The target is thioredoxin from an unclassified Leptotrichia.

Target sequence: MGELINYNGEGFLNEMLAEDSITLVDFSAIWCGPCQMLKPVLEEVAKTTDYKVIKVDVDQSGDLAVEYEIRSVPTIIVFKNGKQEDRLTGFMTKDEIIQKVNKYL

Starting binder sequence: DPELYAEAERLLRELERFFERAEREEYRRIFELVERNRSILRNLRRLFSRAKTPEEKRRVIERYSRIYDKLERLANQ

The predicted pose of the binder on its target:
Amino acid sequence: MGELINYNGEGFLNEMLAEDSITLVDFSAIWCGPCQMLKPVLEEVAKTTDYKVIKVDVDQSGDLAVEYEIRSVPTIIVFKNGKQEDRLTGFMTKDEIIQKVNKYL
Amino acid sequence: DPELYAEAERLLRELERFFERAEREEYRRIFELVERNRSILRNLRRLFSRAKTPEEKRRVIERYSRIYDKLERLANQ
């Protein structure tokens, strides 16, 4: 059973990405209302799929926000095999996320 | 390796100068994204200190050099 992983600032994010599955990296902030609405959605995605789901707080990890050129929150980067496949911006439902990610399976 | 420490110190100094300039110059787009810029400096110091091998320390320097380059590009838009 998978859980939403909070990135804690240790190590390199690219080393945490799943090698043979999808990783969703959610760039988020505490002050962001849509981000807070998205959190339970991503928890459910992690629980009901084999996707790895990592949450990054842009205020704690400004380096990652710059590195991945995040211009707004929330932004979910979809990774497969260590490569960025897509970016999803704004609030989305579970079904919308799964539908968009399915084309990379 | 004293050369790696010198490189890290120079990079830290460049980042500090960038954020001081950004705050004074009102680089609005950059400032709004990185107004929590203390995390960048803190994370560079921590990761460099905790890296166990020269190769690992060089990876940290290279990562944050790329981050600095991106900050400069964003500031010049």

All structures and outcomes described here are computed predictions, not laboratory measurements.

## Variant 1

The starting binder, our first reference, receives Asn43Thr, Arg46Leu, Val60Met and Arg63Leu. Binder Asn43 hydrogen-bonds to target Asp63 and the Gln60 backbone, and Arg46 to the target's Gly9 backbone. Binder Val60 and Arg63 rest on target Phe12, with Arg63 also forming salt bridges to target Asp63 and Glu67.

The combination is predicted to be severely damaging. No reliable binding arrangement emerges, plausibly because leucine cannot replace arginine's polar bonds and threonine has less reach than asparagine.

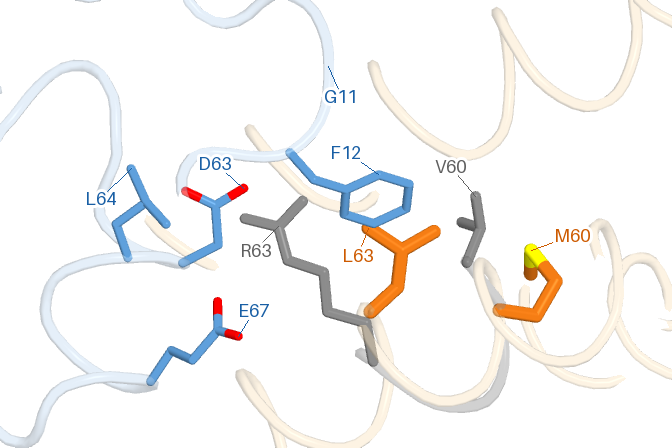
Arg63Leu and Val60Met are overlaid on the reference pose near target Phe12, Asp63 and Glu67, with old side chains gray, new ones orange and target residues blue. The close-ups each come from a single predicted structure, whose polar contacts are dashed; a bond that most other predictions lack is treated as absent in the text.

## Variant 2

Asn43Lys replaces the binder asparagine bonded to target Gln60 and Asp63, while Ile67Val shortens a side chain lying against target Asp63, Val66 and Glu67.

This pair is predicted to be damaging, so the reference stands. The binder's placement is uncertain. Lysine may be a poor substitute for a compact hydrogen-bonding amide, but the swaps are not separated.

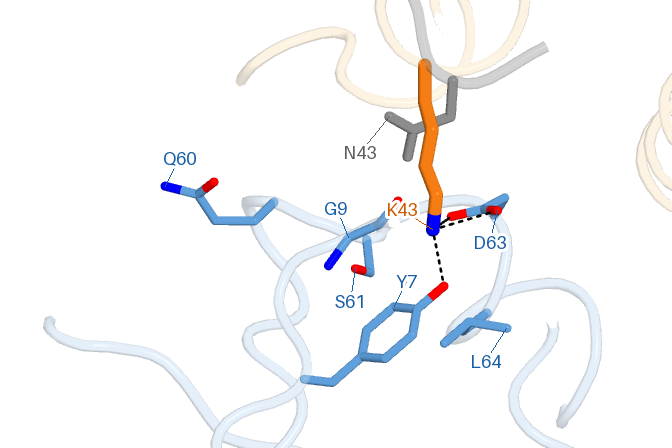
Asn43Lys is shown near target Gln60 and Asp63.

## Variant 3

The swaps are Ile30Leu, Arg36Trp and Arg59Ala. Binder Ile30 has no stable target contact, Arg36 pairs with target Asp59, and Arg59 touches target Phe12 and pairs with Glu15.

The set is predicted to be tolerated, without gain, and is not kept. Binder Trp36 covers target Val58, Gly62, Ala65 and Val66, while Ala59 only grazes target Phe12. New packing may offset the lost salt bridges.

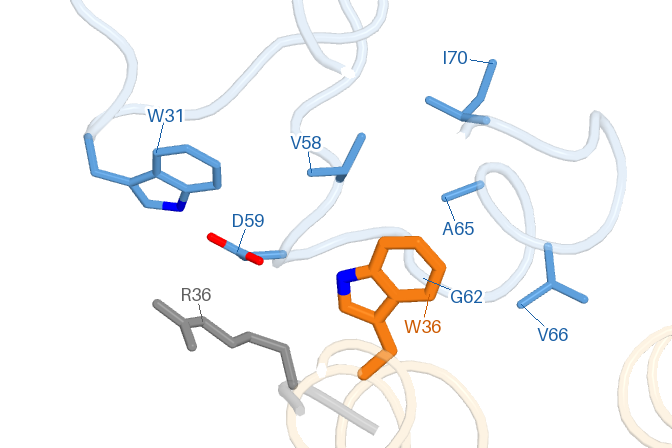
Arg36Trp is shown with target Val58, Asp59, Ala65 and Val66.

## Variant 4

Arg36Trp now accompanies Glu35Ser, Tyr64Phe and Tyr68Leu. In the reference, Arg36 pairs with target Asp59 and Tyr64 hydrogen-bonds to target Asp63; Glu35 and Tyr68 make no lasting target contact.

Predicted to be advantageous, this variant becomes the reference. Binder Trp36 covers the same nonpolar patch and hydrogen-bonds to target Asp59, while Phe64 touches target Asp63 without the hydroxyl bond. Binder Arg42 gains a hydrogen bond to target Gln60. Tryptophan may pay off when Arg59 is retained, although the other swaps could contribute.

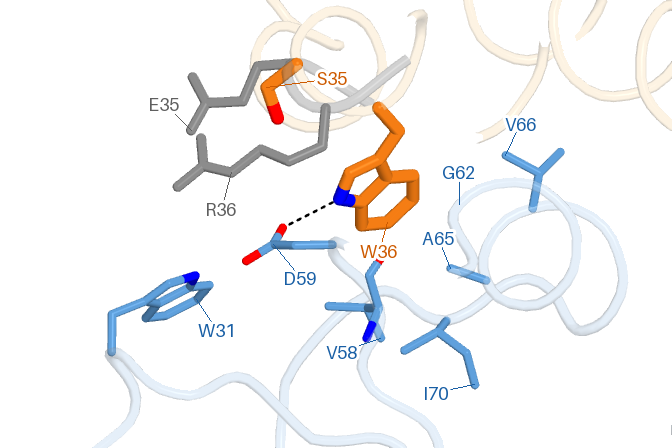
Arg36Trp and Glu35Ser appear with target Val58, Asp59 and Val66.

## Variant 5

Leu47Asp alters a helix 2 residue touching target Gly11, and Leu74Arg a helix 3 residue with no regular target partner.

Together they are predicted to be advantageous, and both are carried forward. Binder Arg74 hydrogen-bonds to the target's Ile70 backbone and lies along target Arg71. Extending the interface may outweigh the like charges now close together: binder Arg74 with target Arg71, and binder Asp47 with target Asp63.

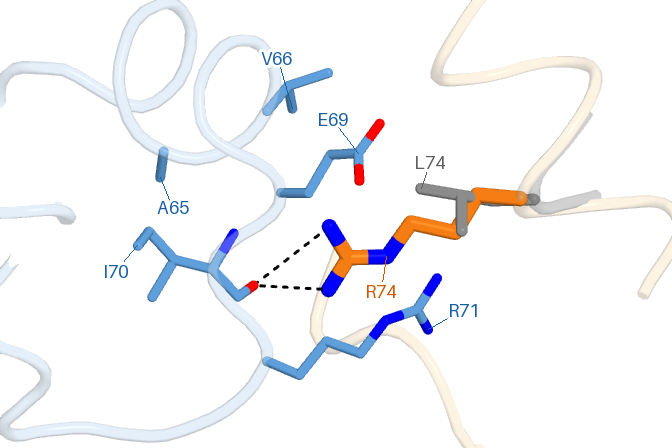
Leu74Arg is shown beside target Ile70 and Arg71.

## Variant 6

Ser39Asn and Asn43Arg enlarge neighbors on helix 2. Binder Ser39 touches target Gln60 and bonds to the Gly62 backbone; Asn43 bonds to target Gln60 and Asp63.

The change is predicted to be damaging and is dropped. Binder Arg43 gains a salt bridge to target Asp63, but Asn39 switches to the target's Asp59 backbone, and Arg42 releases target Gln60. Larger side chains seem to disturb this close-fitting network.

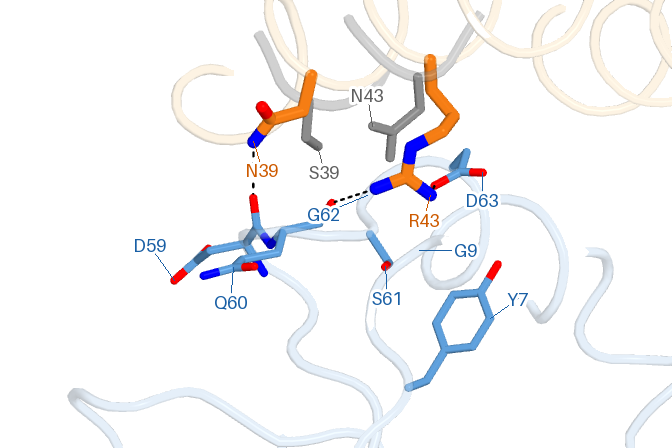
Asn43Arg and Ser39Asn appear with target Asp59, Gln60, Gly62 and Asp63.

## Variant 7

Here the swaps are Ser35Gln, Arg59Gln and Lys70Arg. Binder Ser35 lacks a steady partner, Arg59 engages target Phe12 and Glu15, and Lys70 touches target Val66 and Glu67 while pairing with Glu69.

These too are predicted to be damaging. Binder Arg70 keeps lysine's contacts and adds a backbone hydrogen bond, but neither glutamine holds the target. Losing Arg59 is a likely cost, perhaps masked by Trp36 in variant 3.

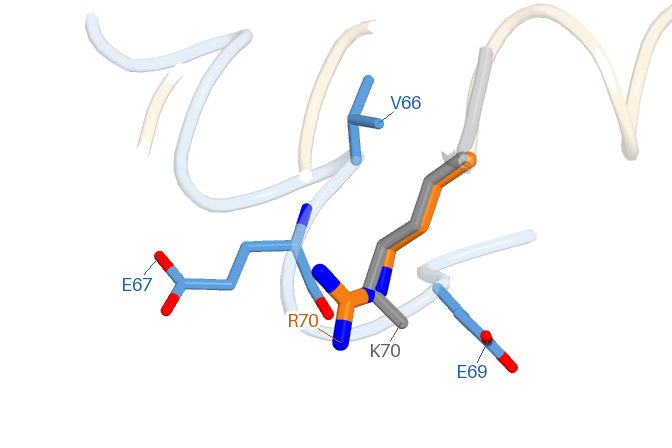
Lys70Arg is drawn with target Val66, Glu67 and Glu69.

## Variant 8

Ile40Ala trims a binder side chain resting on target Gly62 and Asp63. Leu71Arg puts a charge where the binder meets target Val66.

The predicted effect is severely damaging, and the reference is unchanged. The binder cannot be placed with confidence; both swaps probably erode nonpolar packing at the center of the interface.

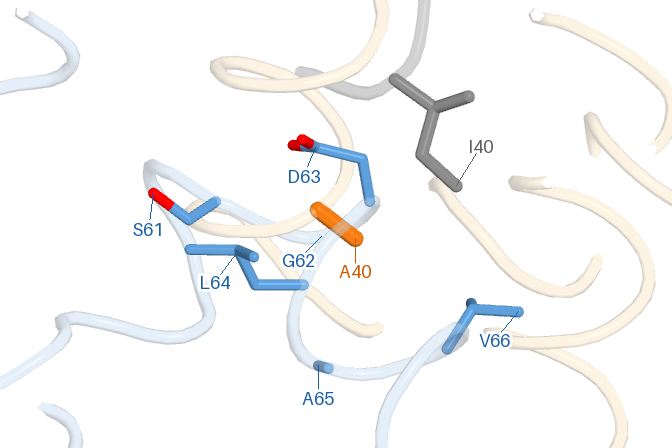
Ile40Ala is overlaid on the reference pose near target Gly62 and Asp63.

## Variant 9

Ser35Tyr changes a binder position without steady contacts, and Arg42Gln replaces a hydrogen-bond donor to target Gln60.

The pair is predicted to be tolerated, leaving the reference in place. Neither new residue engages the target consistently, which suggests that the Arg42 bonds are dispensable.

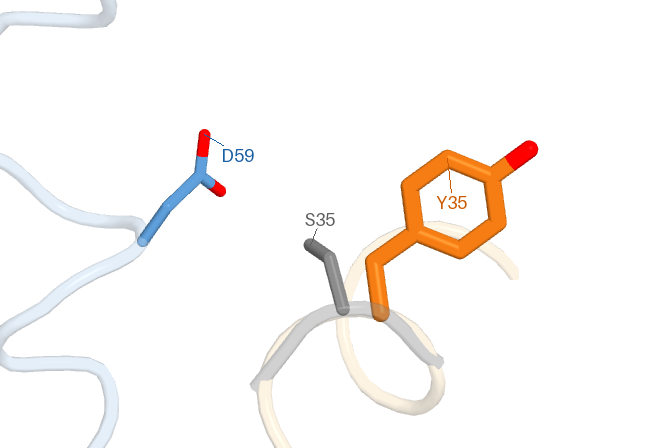
Ser35Tyr is shown with target Asp59.

## Variant 10

Glu32Gln neutralizes a binder residue with no stable target contact. Lys70Leu replaces the lysine that lies over target Val66 and Glu67 and pairs with Glu69.

The result is predicted to be advantageous and becomes the reference. Binder Leu70 keeps the packing without the salt bridge, while Gln32 brushes target Trp31 and Arg71. Leucine may suit target Val66 better, and removing a negative charge may help near an acidic surface.

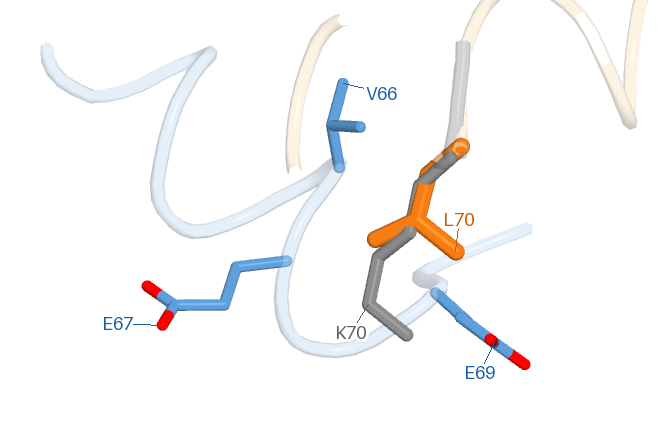
Lys70Leu appears with target Val66, Glu67 and Glu69.

## Variant 11

Ser39Gln lengthens the binder serine beside target Gln60 and Gly62, and Arg74Gln replaces the arginine reaching target Ile70 and Arg71.

Predicted to be strongly damaging, the pair is discarded. Binder Gln39 bonds extensively to the target backbone, yet Gln74 scarcely reaches target Arg71, and binder Arg42 and Gln77 lose hydrogen bonds. The new bonds apparently cannot compensate for crowding at position 39, the loss of Arg74, or both.

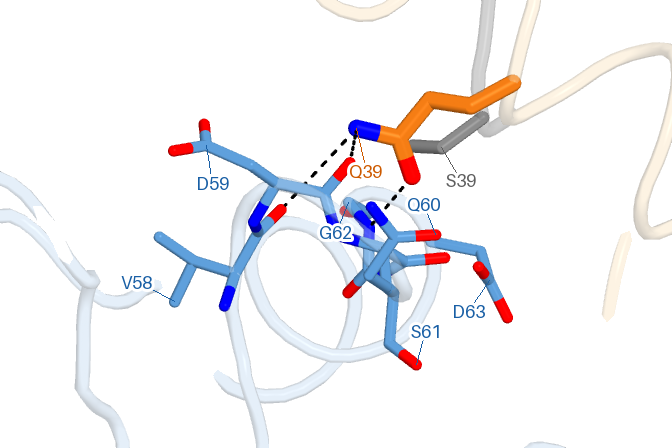
Ser39Gln is shown along target Val58 through Asp63.

## Variant 12

This variant combines Gln32Glu, Arg42Asn, Phe64Asn and Ile67Arg. Binder Gln32 skims target Trp31 and Arg71, Arg42 bonds to target Gln60, Phe64 touches target Asp63, and Ile67 meets target Asp63 and Val66.

The set is predicted to be severely damaging and yields no dependable complex. Putting polar groups at packing positions 64 and 67 is a plausible cause, even with target acids nearby.

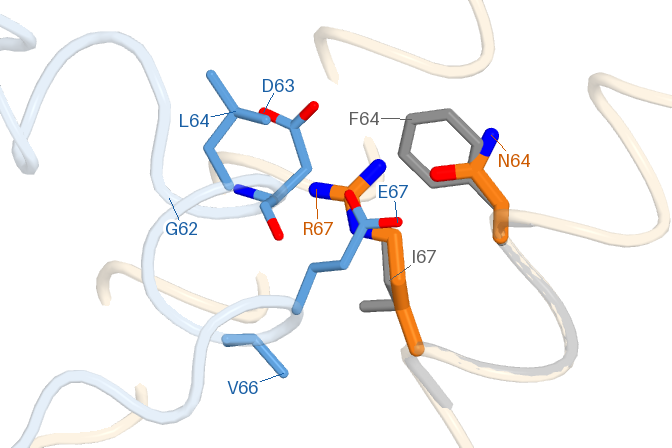
Ile67Arg and Phe64Asn are overlaid on the reference pose near target Asp63, Val66 and Glu67.

## Variant 13

Ser39Thr adds a methyl group beside target Gln60 and Gly62. Arg63Tyr replaces the binder arginine paired with target Asp63 and Glu67.

Again the swaps are predicted to be strongly damaging. Binder Thr39 preserves serine's contacts, while Tyr63 touches target Phe12 and hydrogen-bonds to both acids. Neutral bonds probably substitute poorly for salt bridges here, though threonine's bulk may also matter.

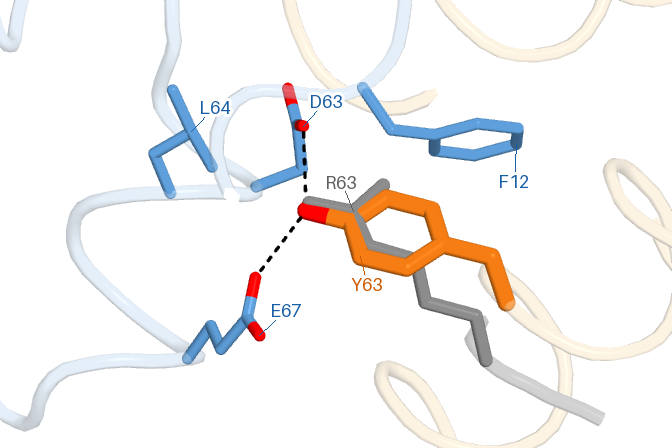
Arg63Tyr is drawn with target Phe12, Asp63 and Glu67.

## Variant 14

Ile40Ala returns, this time with Leu70Met. Binder Ile40 covers target Gly62 and Asp63, and Leu70 covers target Val66 and Glu67.

This pairing is predicted to be severely damaging. Binder Ala40 keeps the same neighbors, Met70 touches target Val66 and Glu69, and Trp36 loses target Val66. Since variant 8 shares Ile40Ala, the likeliest reading is that alanine is too small to fill the space over the target's glycine.

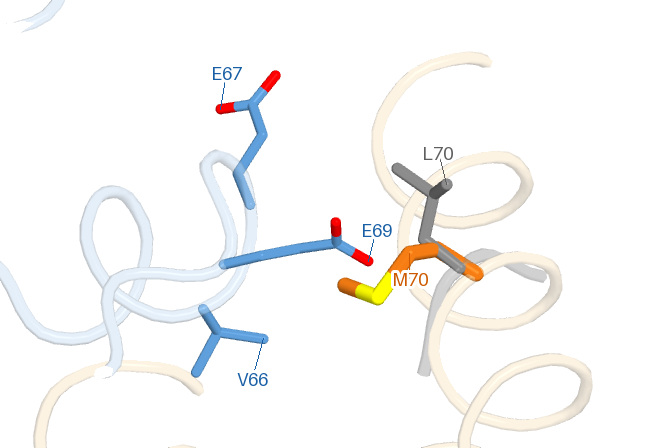
Leu70Met appears near target Val66, Glu67 and Glu69, with the old binder overlaid on the new pose.

## Variant 15

Arg50Met removes a binder group bonded to the target's Gly9 backbone, and Ile67Tyr enlarges the residue against target Asp63 and Val66.

The outcome is predicted to be severely damaging, so variant 10 remains the reference. No trustworthy placement results. Tyrosine may be too bulky for this site, and the lost hydrogen bond could add to the cost.

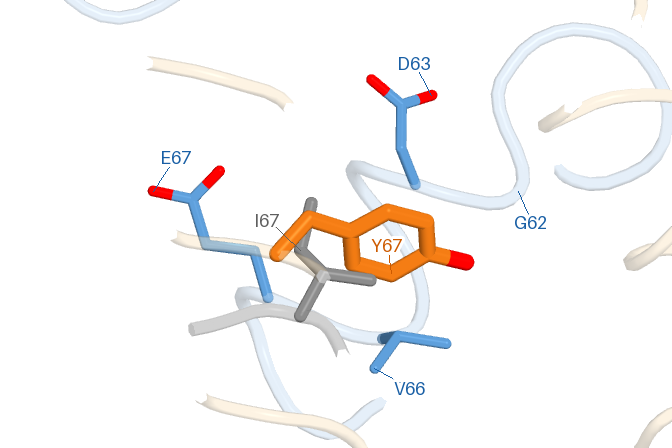
Ile67Tyr is shown with target Asp63, Val66 and Glu67.

## Variant 16

Asp1Ser and Tyr27Ser change binder loop residues without steady target contacts, while Ile67Val shortens the side chain on target Asp63 and Val66.

The trio is predicted to be advantageous and becomes the reference. Binder Val67 keeps both partners and the serines gain none, so contacts do not explain the improvement. Valine's acceptability here points toward Asn43Lys as the liability in variant 2.

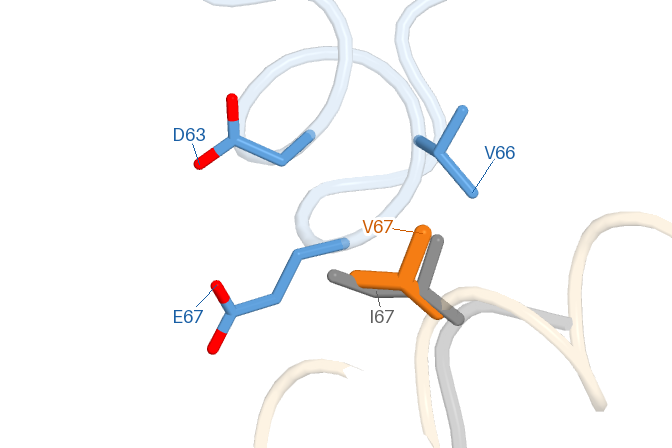
Ile67Val appears beside target Asp63, Val66 and Glu67.

## Variant 17

Glu16Gln in helix 1 and Asn37Arg in helix 2 alter binder residues with no persistent target contact.

Their joint effect is predicted to be advantageous, and both are kept. Neither new residue engages the target. A more positive binder may suit the acidic site, but direct contacts offer no explanation.

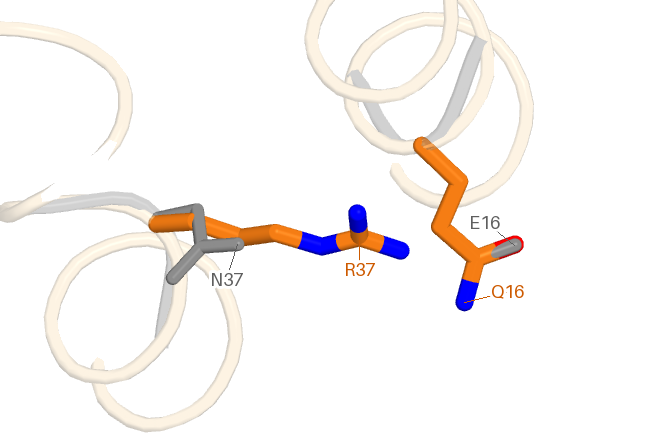
Glu16Gln and Asn37Arg are shown, with no target residue near enough to draw.

## What the predictions favor

Variant 17 is the best design overall, predicted to be far better than the start. It accumulates the swaps of variants 4, 5, 10, 16 and 17.

Final binder sequence: SPELYAEAERLLRELQRFFERAEREESRRIFQLVSWRRSILRNLRRDFSRAKTPEEKRRVIERFSRVLDLLERRANQ

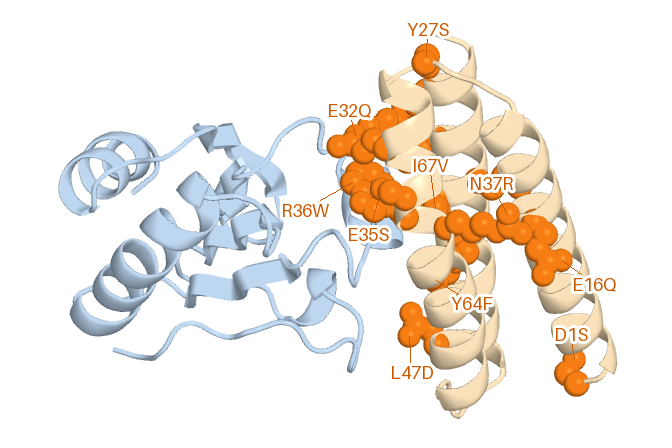
The final complex shows the target in pale blue, the binder in pale orange, and side chains that differ from the start as orange spheres.

The predictions favor a nonpolar center on binder helices 2 and 3, covering the target around Gly62 and Val66. It comprises tryptophan at 36, isoleucine at 40, an aromatic ring at 64, a compact branched residue at 67, and leucines at 70 and 71.

Around that center they favor short hydrogen-bonding residues and well-placed arginines. Binder Ser39 and Asn43 fit the target's Gln60 to Asp63 segment. Binder Arg63 pairs with target Asp63 and Glu67, Arg59 pairs with target Glu15, and Arg50 and Arg74 reach the target backbone at Gly9 and Ile70.

They disfavor enlarging binder positions 39 or 43, shrinking 40, neutralizing 63 or 74, placing tyrosine at 67, or putting arginine at 67 or 71. Because the swaps come in groups, each of these preferences remains an inference.